User: The target is CRISPR associated protein Cas2.

Target sequence: MANNLFVTYDLIKTKNYPAVYEAIKSLGVAVKVTESNWYVNSHYNSEQAAQIVHKVMDSDDKLIVVDATNNYAYWYNISPETSKYMQSVWYK

Starting antibody Fv, numbered sequentially along each chain: VH: QVQLVQSGAEVKKPGASVKVSCKASGYDFEKYFTHWVRQAPGQGLEWMGRILPHLSITKYAPRLQDRVTMTRDTSTSTVYMELSSLRSEDTAVYYCASLEPGKDYWGQGTTVTVSS VL: DVVMTQSPLSLPVTLGQPASISCKSSQSLEDSDGETKLNWFQQRPGQSPRRLIYQVSNRSPGVPDRFSGSGSGTDFTLKISRVEAEDVGVYYCLQEDEDGDLFGQGTRLEIK

Co-folded model of the target and the binder:
């Protein structure tokens, strides 16, 4: 039913932290786990959640959303090398 | 060039409602909060609330939350503030504002007069 | 509930002299990230407000360096090192918070 999402970001000195936090909280029941990581119990999947949060982020901000329930992830602005590595081993 | 252009002055009777518009241009409207702040004649500034157009997330000042509604139309980049059950003490200049640290922008203000 | 109290409410100042305005909150304004979102706004007669200072001590673009902000916790101060005629107006502190914002009641700065 609901997904266990972990939302992790690097904001590059953005002034828009309040909008990002509201976007994360809108995904469901949310709690901040570390300074840049949130747990969310959400009806959204990782792609939907990432799209919602990314809308209020700057183009240089980094984001990854991991769906621990279904073993999916979706991310923005992660280096091509790191992205390729993660994709190549995720299901091995 | 960021602009916030508000609708014109309103004269209302007690018990009516007023809806003030604020059209944004020159920035990505959906990414940033739009705030509403009012100022009664001879009085200080009162924060009324804010809306994040992406997701239509609102937060209202506790003293007004039963009477204020903020909405938006993403196709026209416009936010609205509606205040119901008007009283004479609601007579004020109403401002919309984008209050991003380091570069805030204010609308020109909308005078709302509530009189019998 | 949080209360923002400014003092003085009226501040007559001689041109060229310093001015100091206090803003006190009933609760600490430091958030969980260690940031304090205390701002200062100026409203000149007949104009919309404008932000002078954000996050306690940072000047907004175009704000003269005679304006400075300081403070922590519950006590904050706006200082003008040398008051000029164009500084006449009302000054407000503003607390930004995820649960809503709150202005102080304002300090009217007048010459003489």
């Amino acid at each position: 039913m609901a997904n266990n999402l972990f939302v992790t970001y690097d904001l590059i000195k953005t002034k828009n932290y309040p909008a990002v936090y509201e976007a994360i909280k809108s995904l469901g029941v949310a709690v901040k786990v570390t300074e840049s990581n949130w747990y969310v119990n959400s009806h959204y999947n990782s792609e939907q959640a990432a799209q919602i949060v990314h809308k209020v982020m700057d183009s240089d901000d980094k984001l990854i959303v991991v769906d621990a329930t279904n073993n999916y992830a979706y991310w923005y602005n992660i280096s091509p090398e790191t992205s390729k590595y993660m994709q190549s081993v995720w299901y091995k | 060039q960021v602009q916030l252009v508000q609708s014109g002055a309103e004269v209302k009777k007690p018990g009516a409602s007023v809806k003030v518009s604020c059209k944004a241009s020159g920035y990505d409207f959906e990414k940033y909060f739009t705030h509403w702040v009012r100022q009664a004649p001879g009085q200080g500034l009162e924060w009324m609330g804010r809306i994040l157009p992406h997701l239509s997330i609102t937060k209202y000042a506790p003293r007004l939350q039963d009477r204020v509604t903020m909405t938006r139309d993403t196709s026209t980049s416009t936010v609205y503030m509606e205040l119901s059950s008007l009283r004479s003490e609601d007579t004020a200049v109403y401002y919309c504002a984008s209050l991003e640290p380091g570069k805030d922008y204010w609308g020109q203000g909308t005078t709302v007069t509530v009189s019998s | 509930d949080v209360v923002m109290t400014q003092s003085p409410l009226s501040l007559p100042v001689t041109l060229g002299q310093p001015a100091s305005i206090s803003c006190k909150s009933s609760q600490s304004l430091e958030d969980s990230d260690g940031e304090t979102k205390l701002n200062w706004f100026q409203q000149r007669p007949g104009q919309s407000p404008r932000r002078l200072i954000y996050q306690v001590s940072n000047r907004s673009p175009g704000v003269p360096d005679r304006f400075s902000g300081s403070g922590s916790g519950t006590d904050f101060t706006l200082k003008i090192s040398r008051v000029e005629a164009e500084d006449v107006g009302v000054y407000y502190c503003l607390q930004e918070d995820e649960d809503g914002d709150l202005f102080g009641q304002g300090t009217r700065l007048e010459i003489k």

Advisor: All structures and binding outcomes discussed here are computed predictions, not measurements.

User: What does heavy-chain E100Q do in the first trial?

Advisor: It outperforms the starting design in silico and becomes the working design. Neither side chain at this CDR-H3 position holds a steady target contact, but neighbouring heavy-chain P101 now rests against target T14 and N16. Removing the charge may help the loop settle.

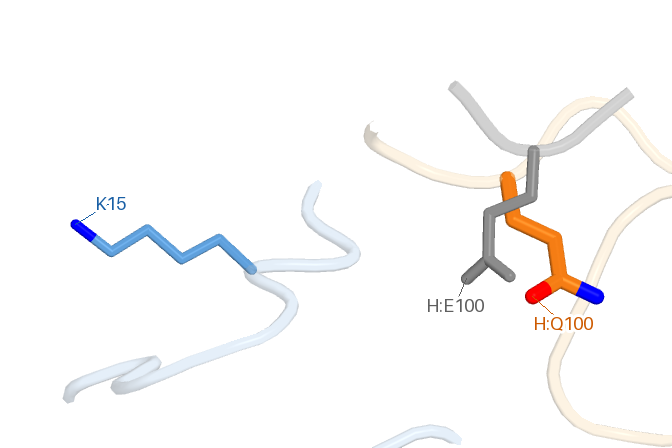
Heavy-chain E100Q near target K15, with the old side chain gray, the new one orange and target residues blue. Dashes in these pictures mark polar contacts in a single prediction; the discussion ignores those that don't recur across predictions.

User: What about heavy-chain Y32L?

Advisor: This mutation underperforms the working design. The CDR-H1 tyrosine lies against target N16, which leucine only grazes, and heavy-chain P101 loses target T14 and N16. Despite gains elsewhere, a flat ring seems to suit this target loop better.

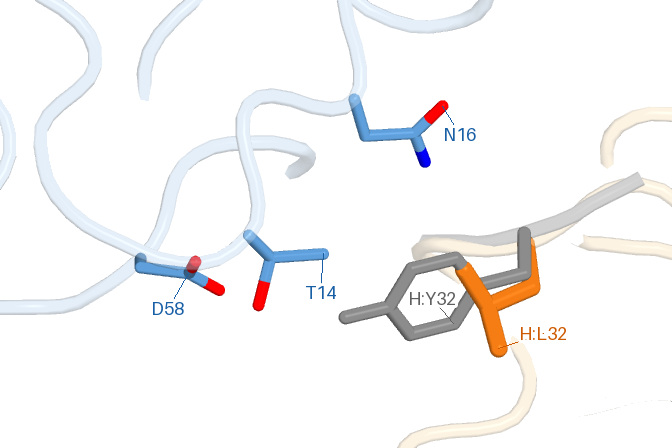
Heavy-chain Y32L with target T14, N16 and D58.

User: And heavy-chain K31L/Y32N/P101L?

Advisor: It underperforms by a wide margin, with no reliable binding pose predicted. In the working design, heavy-chain K31 forms a salt bridge with target D58 and a hydrogen bond to the target M57 backbone, neither possible for a leucine side chain. Heavy-chain Y32 and P101 cover target N16. Any of these replacements could be responsible.

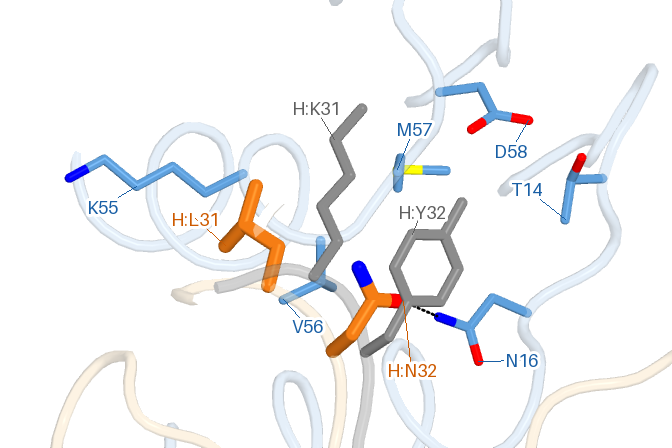
Heavy-chain K31L/Y32N with target T14, N16, K55, V56, M57 and D58.

User: How does heavy-chain E30G/L55F with light-chain D33E/K37Y fare?

Advisor: It also underperforms badly, and its placement on the target is uncertain. Glycine cannot keep the salt bridge from heavy-chain E30 to target K55. Light-chain D33 had hydrogen-bonded to target Y21, while heavy-chain L55 and light-chain K37 only brushed the target. No mutation can be singled out.

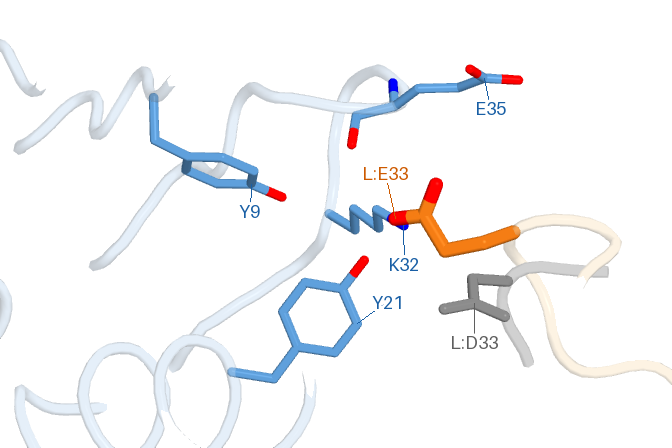
Light-chain D33E, laid onto the earlier design's pose, with target Y9, Y21, K32 and E35.

User: What happens with heavy-chain L52S/H54I/L55Y/P101L?

Advisor: The result is a large underperformance, again without a trustworthy pose. In CDR-H2, L52 had covered target A19, and H54 had nestled against target K55 and V56 while hydrogen-bonding to the target I52 backbone. Serine offers less nonpolar surface and isoleucine lacks a polar side chain, though the other mutations may matter too.

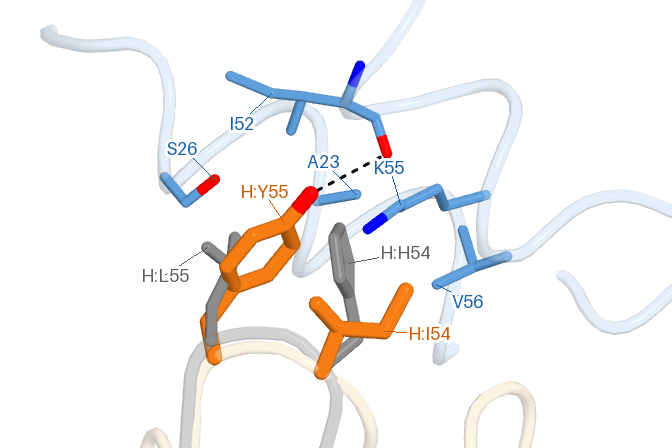
Heavy-chain H54I/L55Y with target A23, S26, I52, K55 and V56.

User: What comes of light-chain S32Y/K37Y?

Advisor: The pair outperforms the working design and is carried forward. In CDR-L1, the serine had no steady contact and the lysine only skimmed target P18. Both tyrosines now lie against target Y17 and P18. Light-chain Y32 also reaches target Y21, and light-chain Y37 hydrogen-bonds to the target K15 backbone. Aromatic rings plausibly suit this ring-rich helix.

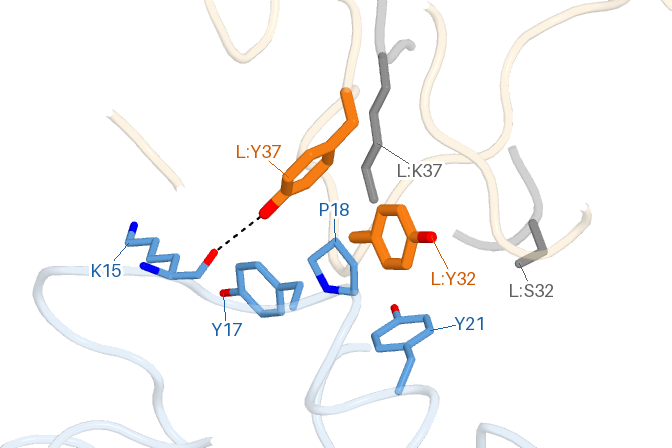
Light-chain S32Y/K37Y with target K15, Y17, P18 and Y21.

User: How about heavy-chain I57K with light-chain D33E?

Advisor: Together they underperform severely. Heavy-chain I57 leans on target E22, whereas lysine hardly meets it. Light-chain E33 keeps the aspartate's salt bridge to target K32, but loses target Y9 and sits near the like charge of target E35. Light-chain Y32 also slips off target Y17 and P18.

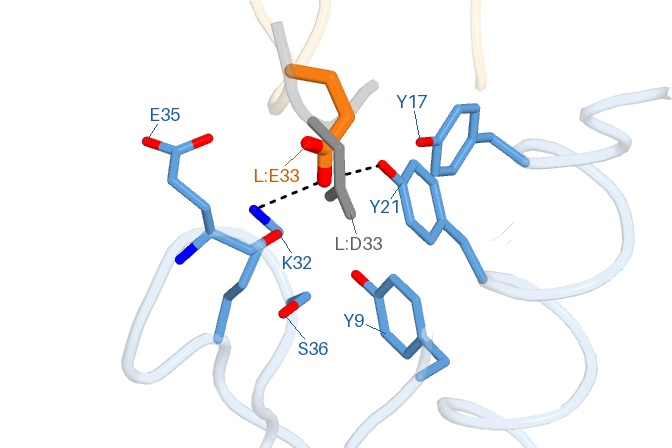
Light-chain D33E with target Y9, Y17, Y21, K32, E35 and S36.

User: And light-chain Y32E/Y37S?

Advisor: The variant underperforms. Neither replacement keeps a steady target contact, so the tyrosines' cover over target Y17, P18 and Y21 disappears, and light-chain D33 loses target Y9 and Y17. This supports the value of the rings as a pair.

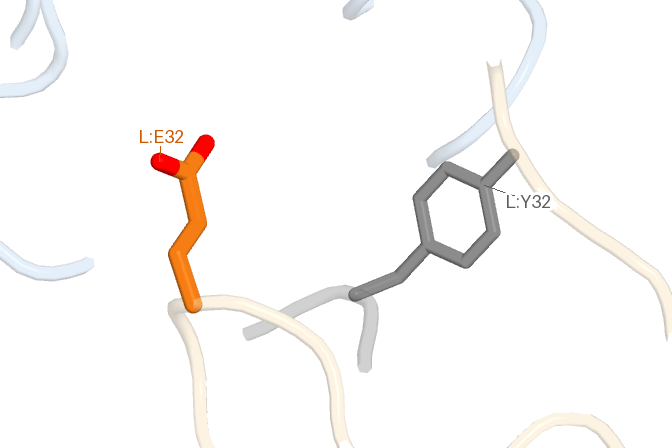
Light-chain Y32E, with the old binder laid onto the new pose and no target residue close enough to draw.

User: What does light-chain D31G/D33E/E35L give?

Advisor: It outperforms in silico and becomes the working design. Light-chain E33 keeps the hydrogen bonds to target Y9 and Y21 and the salt bridge to target K32, and adds a hydrogen bond to target S36. Leucine takes over the contact with target Y17, glycine gives up a faint one with target Y21, and light-chain Y37 loses its backbone partner at target K15. D33E appeared in earlier losing combinations, so context seems to matter: shedding neighbouring acids may make its closeness to target E35 tolerable.

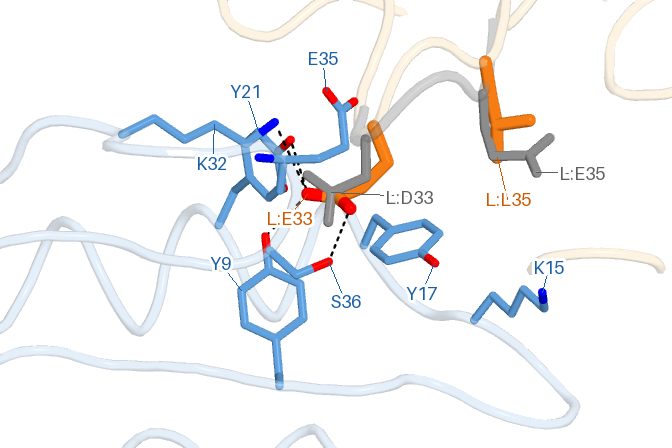
Light-chain D33E/E35L with target Y9, K15, Y17, Y21, K32, E35 and S36.

User: What about heavy-chain F33Y with light-chain E33D/L35E?

Advisor: This combination underperforms heavily. Heavy-chain F33 spans target P18, A19 and E22, but tyrosine keeps only P18, perhaps because its hydroxyl fits poorly. Light-chain D33 merely rests on target Y21, without hydrogen bonds or a salt bridge, and light-chain E35 lets go of target Y17. Both chains lose contacts, so the cause is unresolved.

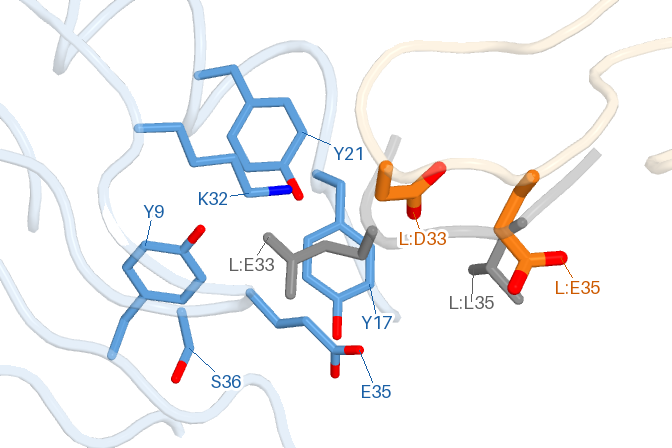
Light-chain E33D/L35E with target Y9, Y17, Y21, K32, E35 and S36.

User: How does heavy-chain I57K do alone?

Advisor: Alone, it underperforms the working design. Lysine might be expected to pair with target E22, yet it forms no salt bridge and gives up most of isoleucine's contact. Heavy-chain E30 also loses its bridge to target K55, though heavy-chain D28 picks one up. Nonpolar contact with the glutamate's stem appears more useful here than an opposite charge.

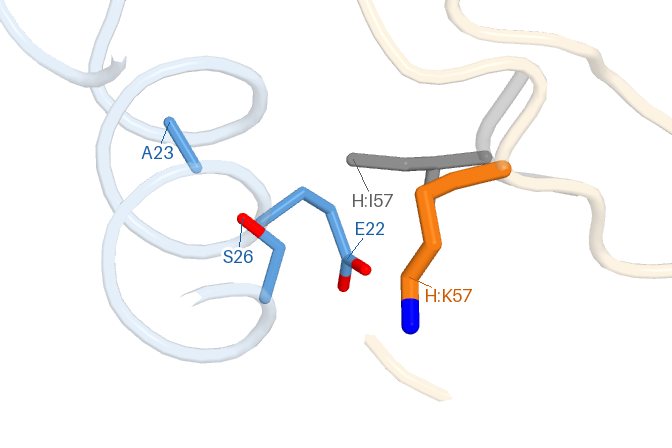
Heavy-chain I57K with target E22, A23 and S26.

User: And heavy-chain Y32F?

Advisor: It performs about level with the working design, which keeps its tyrosine. Phenylalanine stays against target N16 and also meets target T14. Given the leucine result, the ring seems to matter more than the hydroxyl.

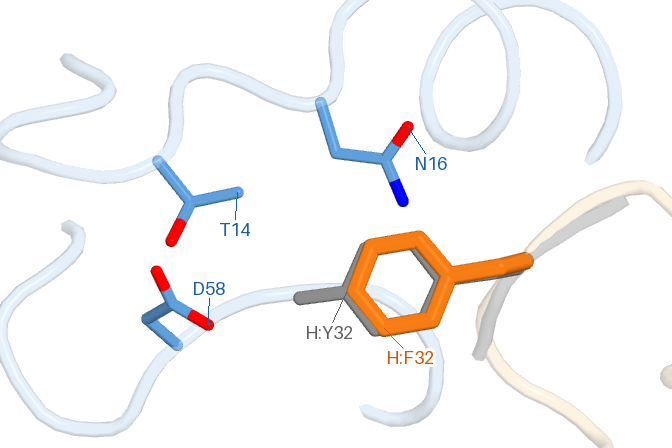
Heavy-chain Y32F with target T14, N16 and D58.

User: What is the outcome for light-chain Y32L/E33D/L35I?

Advisor: It underperforms. Light-chain L32 keeps target Y21 and finds target W38 and K32, but leaves target Y17 and P18. Light-chain D33 loses the glutamate's hydrogen bonds and salt bridge, while isoleucine preserves the contact with target Y17. The losses point toward light-chain positions 32 and 33 without separating them.

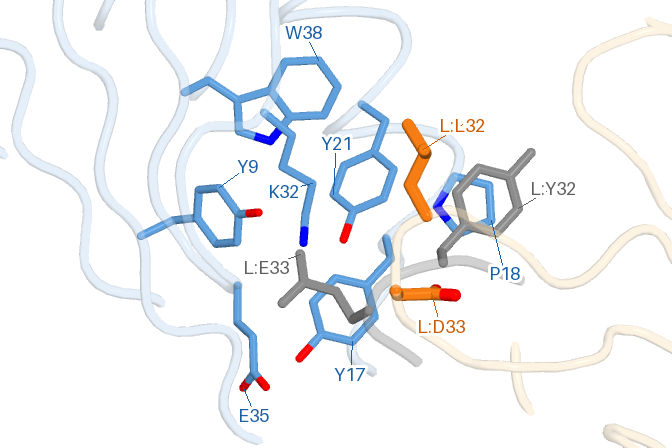
Light-chain Y32L/E33D with target Y9, Y17, P18, Y21, K32, E35 and W38.

User: How about heavy-chain H54F with light-chain Y32S/E33D?

Advisor: The design underperforms sharply. Phenylalanine cannot make histidine's hydrogen bond to the target I52 backbone, and it loses target V56. Light-chain S32 trades the tyrosine's broad contact for a backbone hydrogen bond with target K32, and light-chain D33 holds only target Y21. Weakening both chains together may explain the large drop.

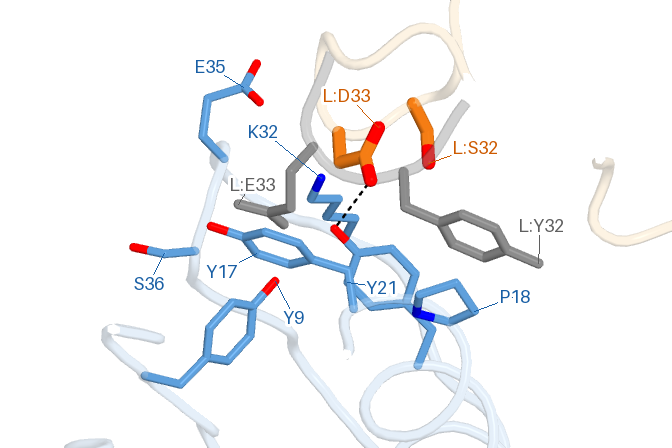
Light-chain Y32S/E33D with target Y9, Y17, P18, Y21, K32, E35 and S36.

User: What does light-chain E33D do by itself?

Advisor: It underperforms the working design. Aspartate keeps target Y21 and the salt bridge to target K32, and hydrogen-bonds to target Y17, but loses target Y9 and S36. With the charge unchanged, glutamate's extra length is the likely advantage in this version of the loop.

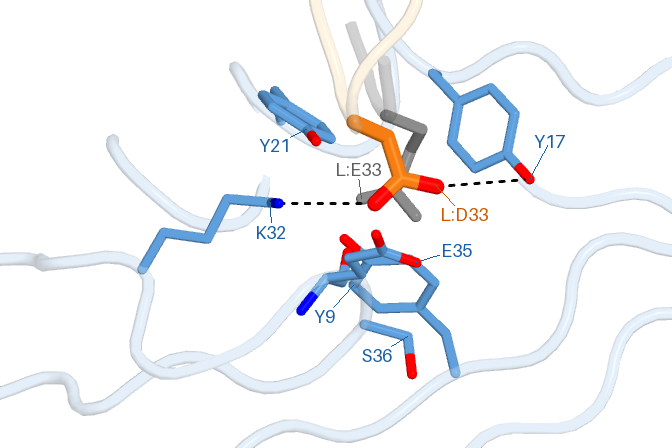
Light-chain E33D with target Y9, Y17, Y21, K32, E35 and S36.

User: And heavy-chain K59N/D104A with light-chain L29W/G100F?

Advisor: This set outperforms in silico and is carried forward. None of the old residues contacts the target steadily, and among the new ones only heavy-chain N59 grazes it, at E22. Heavy-chain R50 gains a salt bridge to target E22, while heavy-chain F33 loses target A19. The effect may be indirect, and the contacts do not reveal which mutation helps.

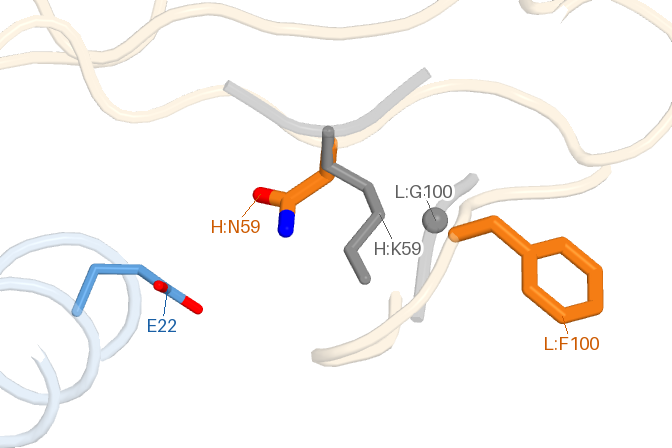
Heavy-chain K59N and light-chain G100F with target E22.

User: Which design is best overall?

Advisor: The one from that last trial, which far outperforms the starting design in silico and has a confidently predicted interface. It carries heavy-chain K59N/E100Q/D104A and light-chain L29W/D31G/S32Y/D33E/E35L/K37Y/G100F.

Final sequence: VH: QVQLVQSGAEVKKPGASVKVSCKASGYDFEKYFTHWVRQAPGQGLEWMGRILPHLSITNYAPRLQDRVTMTRDTSTSTVYMELSSLRSEDTAVYYCASLQPGKAYWGQGTTVTVSS VL: DVVMTQSPLSLPVTLGQPASISCKSSQSWEGYEGLTYLNWFQQRPGQSPRRLIYQVSNRSPGVPDRFSGSGSGTDFTLKISRVEAEDVGVYYCLQEDEDFDLFGQGTRLEIK

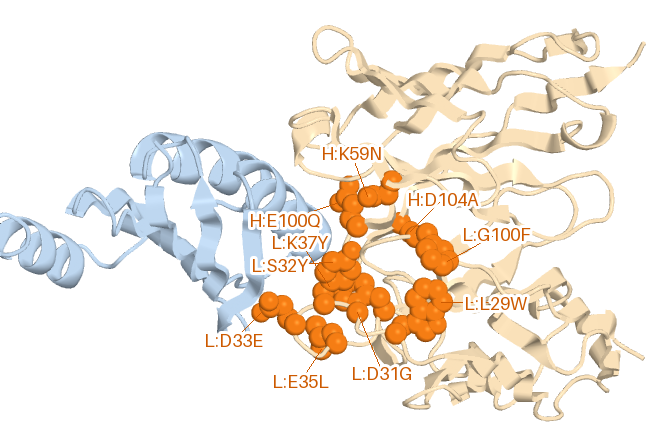
The whole final complex, with the target pale blue, the binder pale orange and side chains that differ from the start as orange spheres.

User: What does this target want from a binder?

Advisor: The predictions favor tyrosines at light-chain 32 and 37 against the target helix bearing Y17, P18 and Y21. At light-chain 33 they favor a glutamate reaching target Y9, Y21, K32 and S36, when accompanied by uncharged residues at light-chain 31 and 35. Light-chain E98 pairs with target K25 throughout the step from starting to final design, though it is never mutated.

On the heavy chain, they favor an aromatic ring at 32 against target N16, isoleucine at 57 against target E22, and glutamine over glutamate at 100. The best design also keeps heavy-chain E30 and K31 paired with target K55 and D58, heavy-chain F33, L52 and P101 as nonpolar contacts, and heavy-chain H54 bonded to the target I52 backbone. These are changed only in combinations, so their individual worth is less certain.

The predictions argue against stripping the light-chain tyrosines, shortening light-chain E33, putting leucine at heavy-chain 32 or lysine at heavy-chain 57, and replacing several established heavy-chain contacts at once.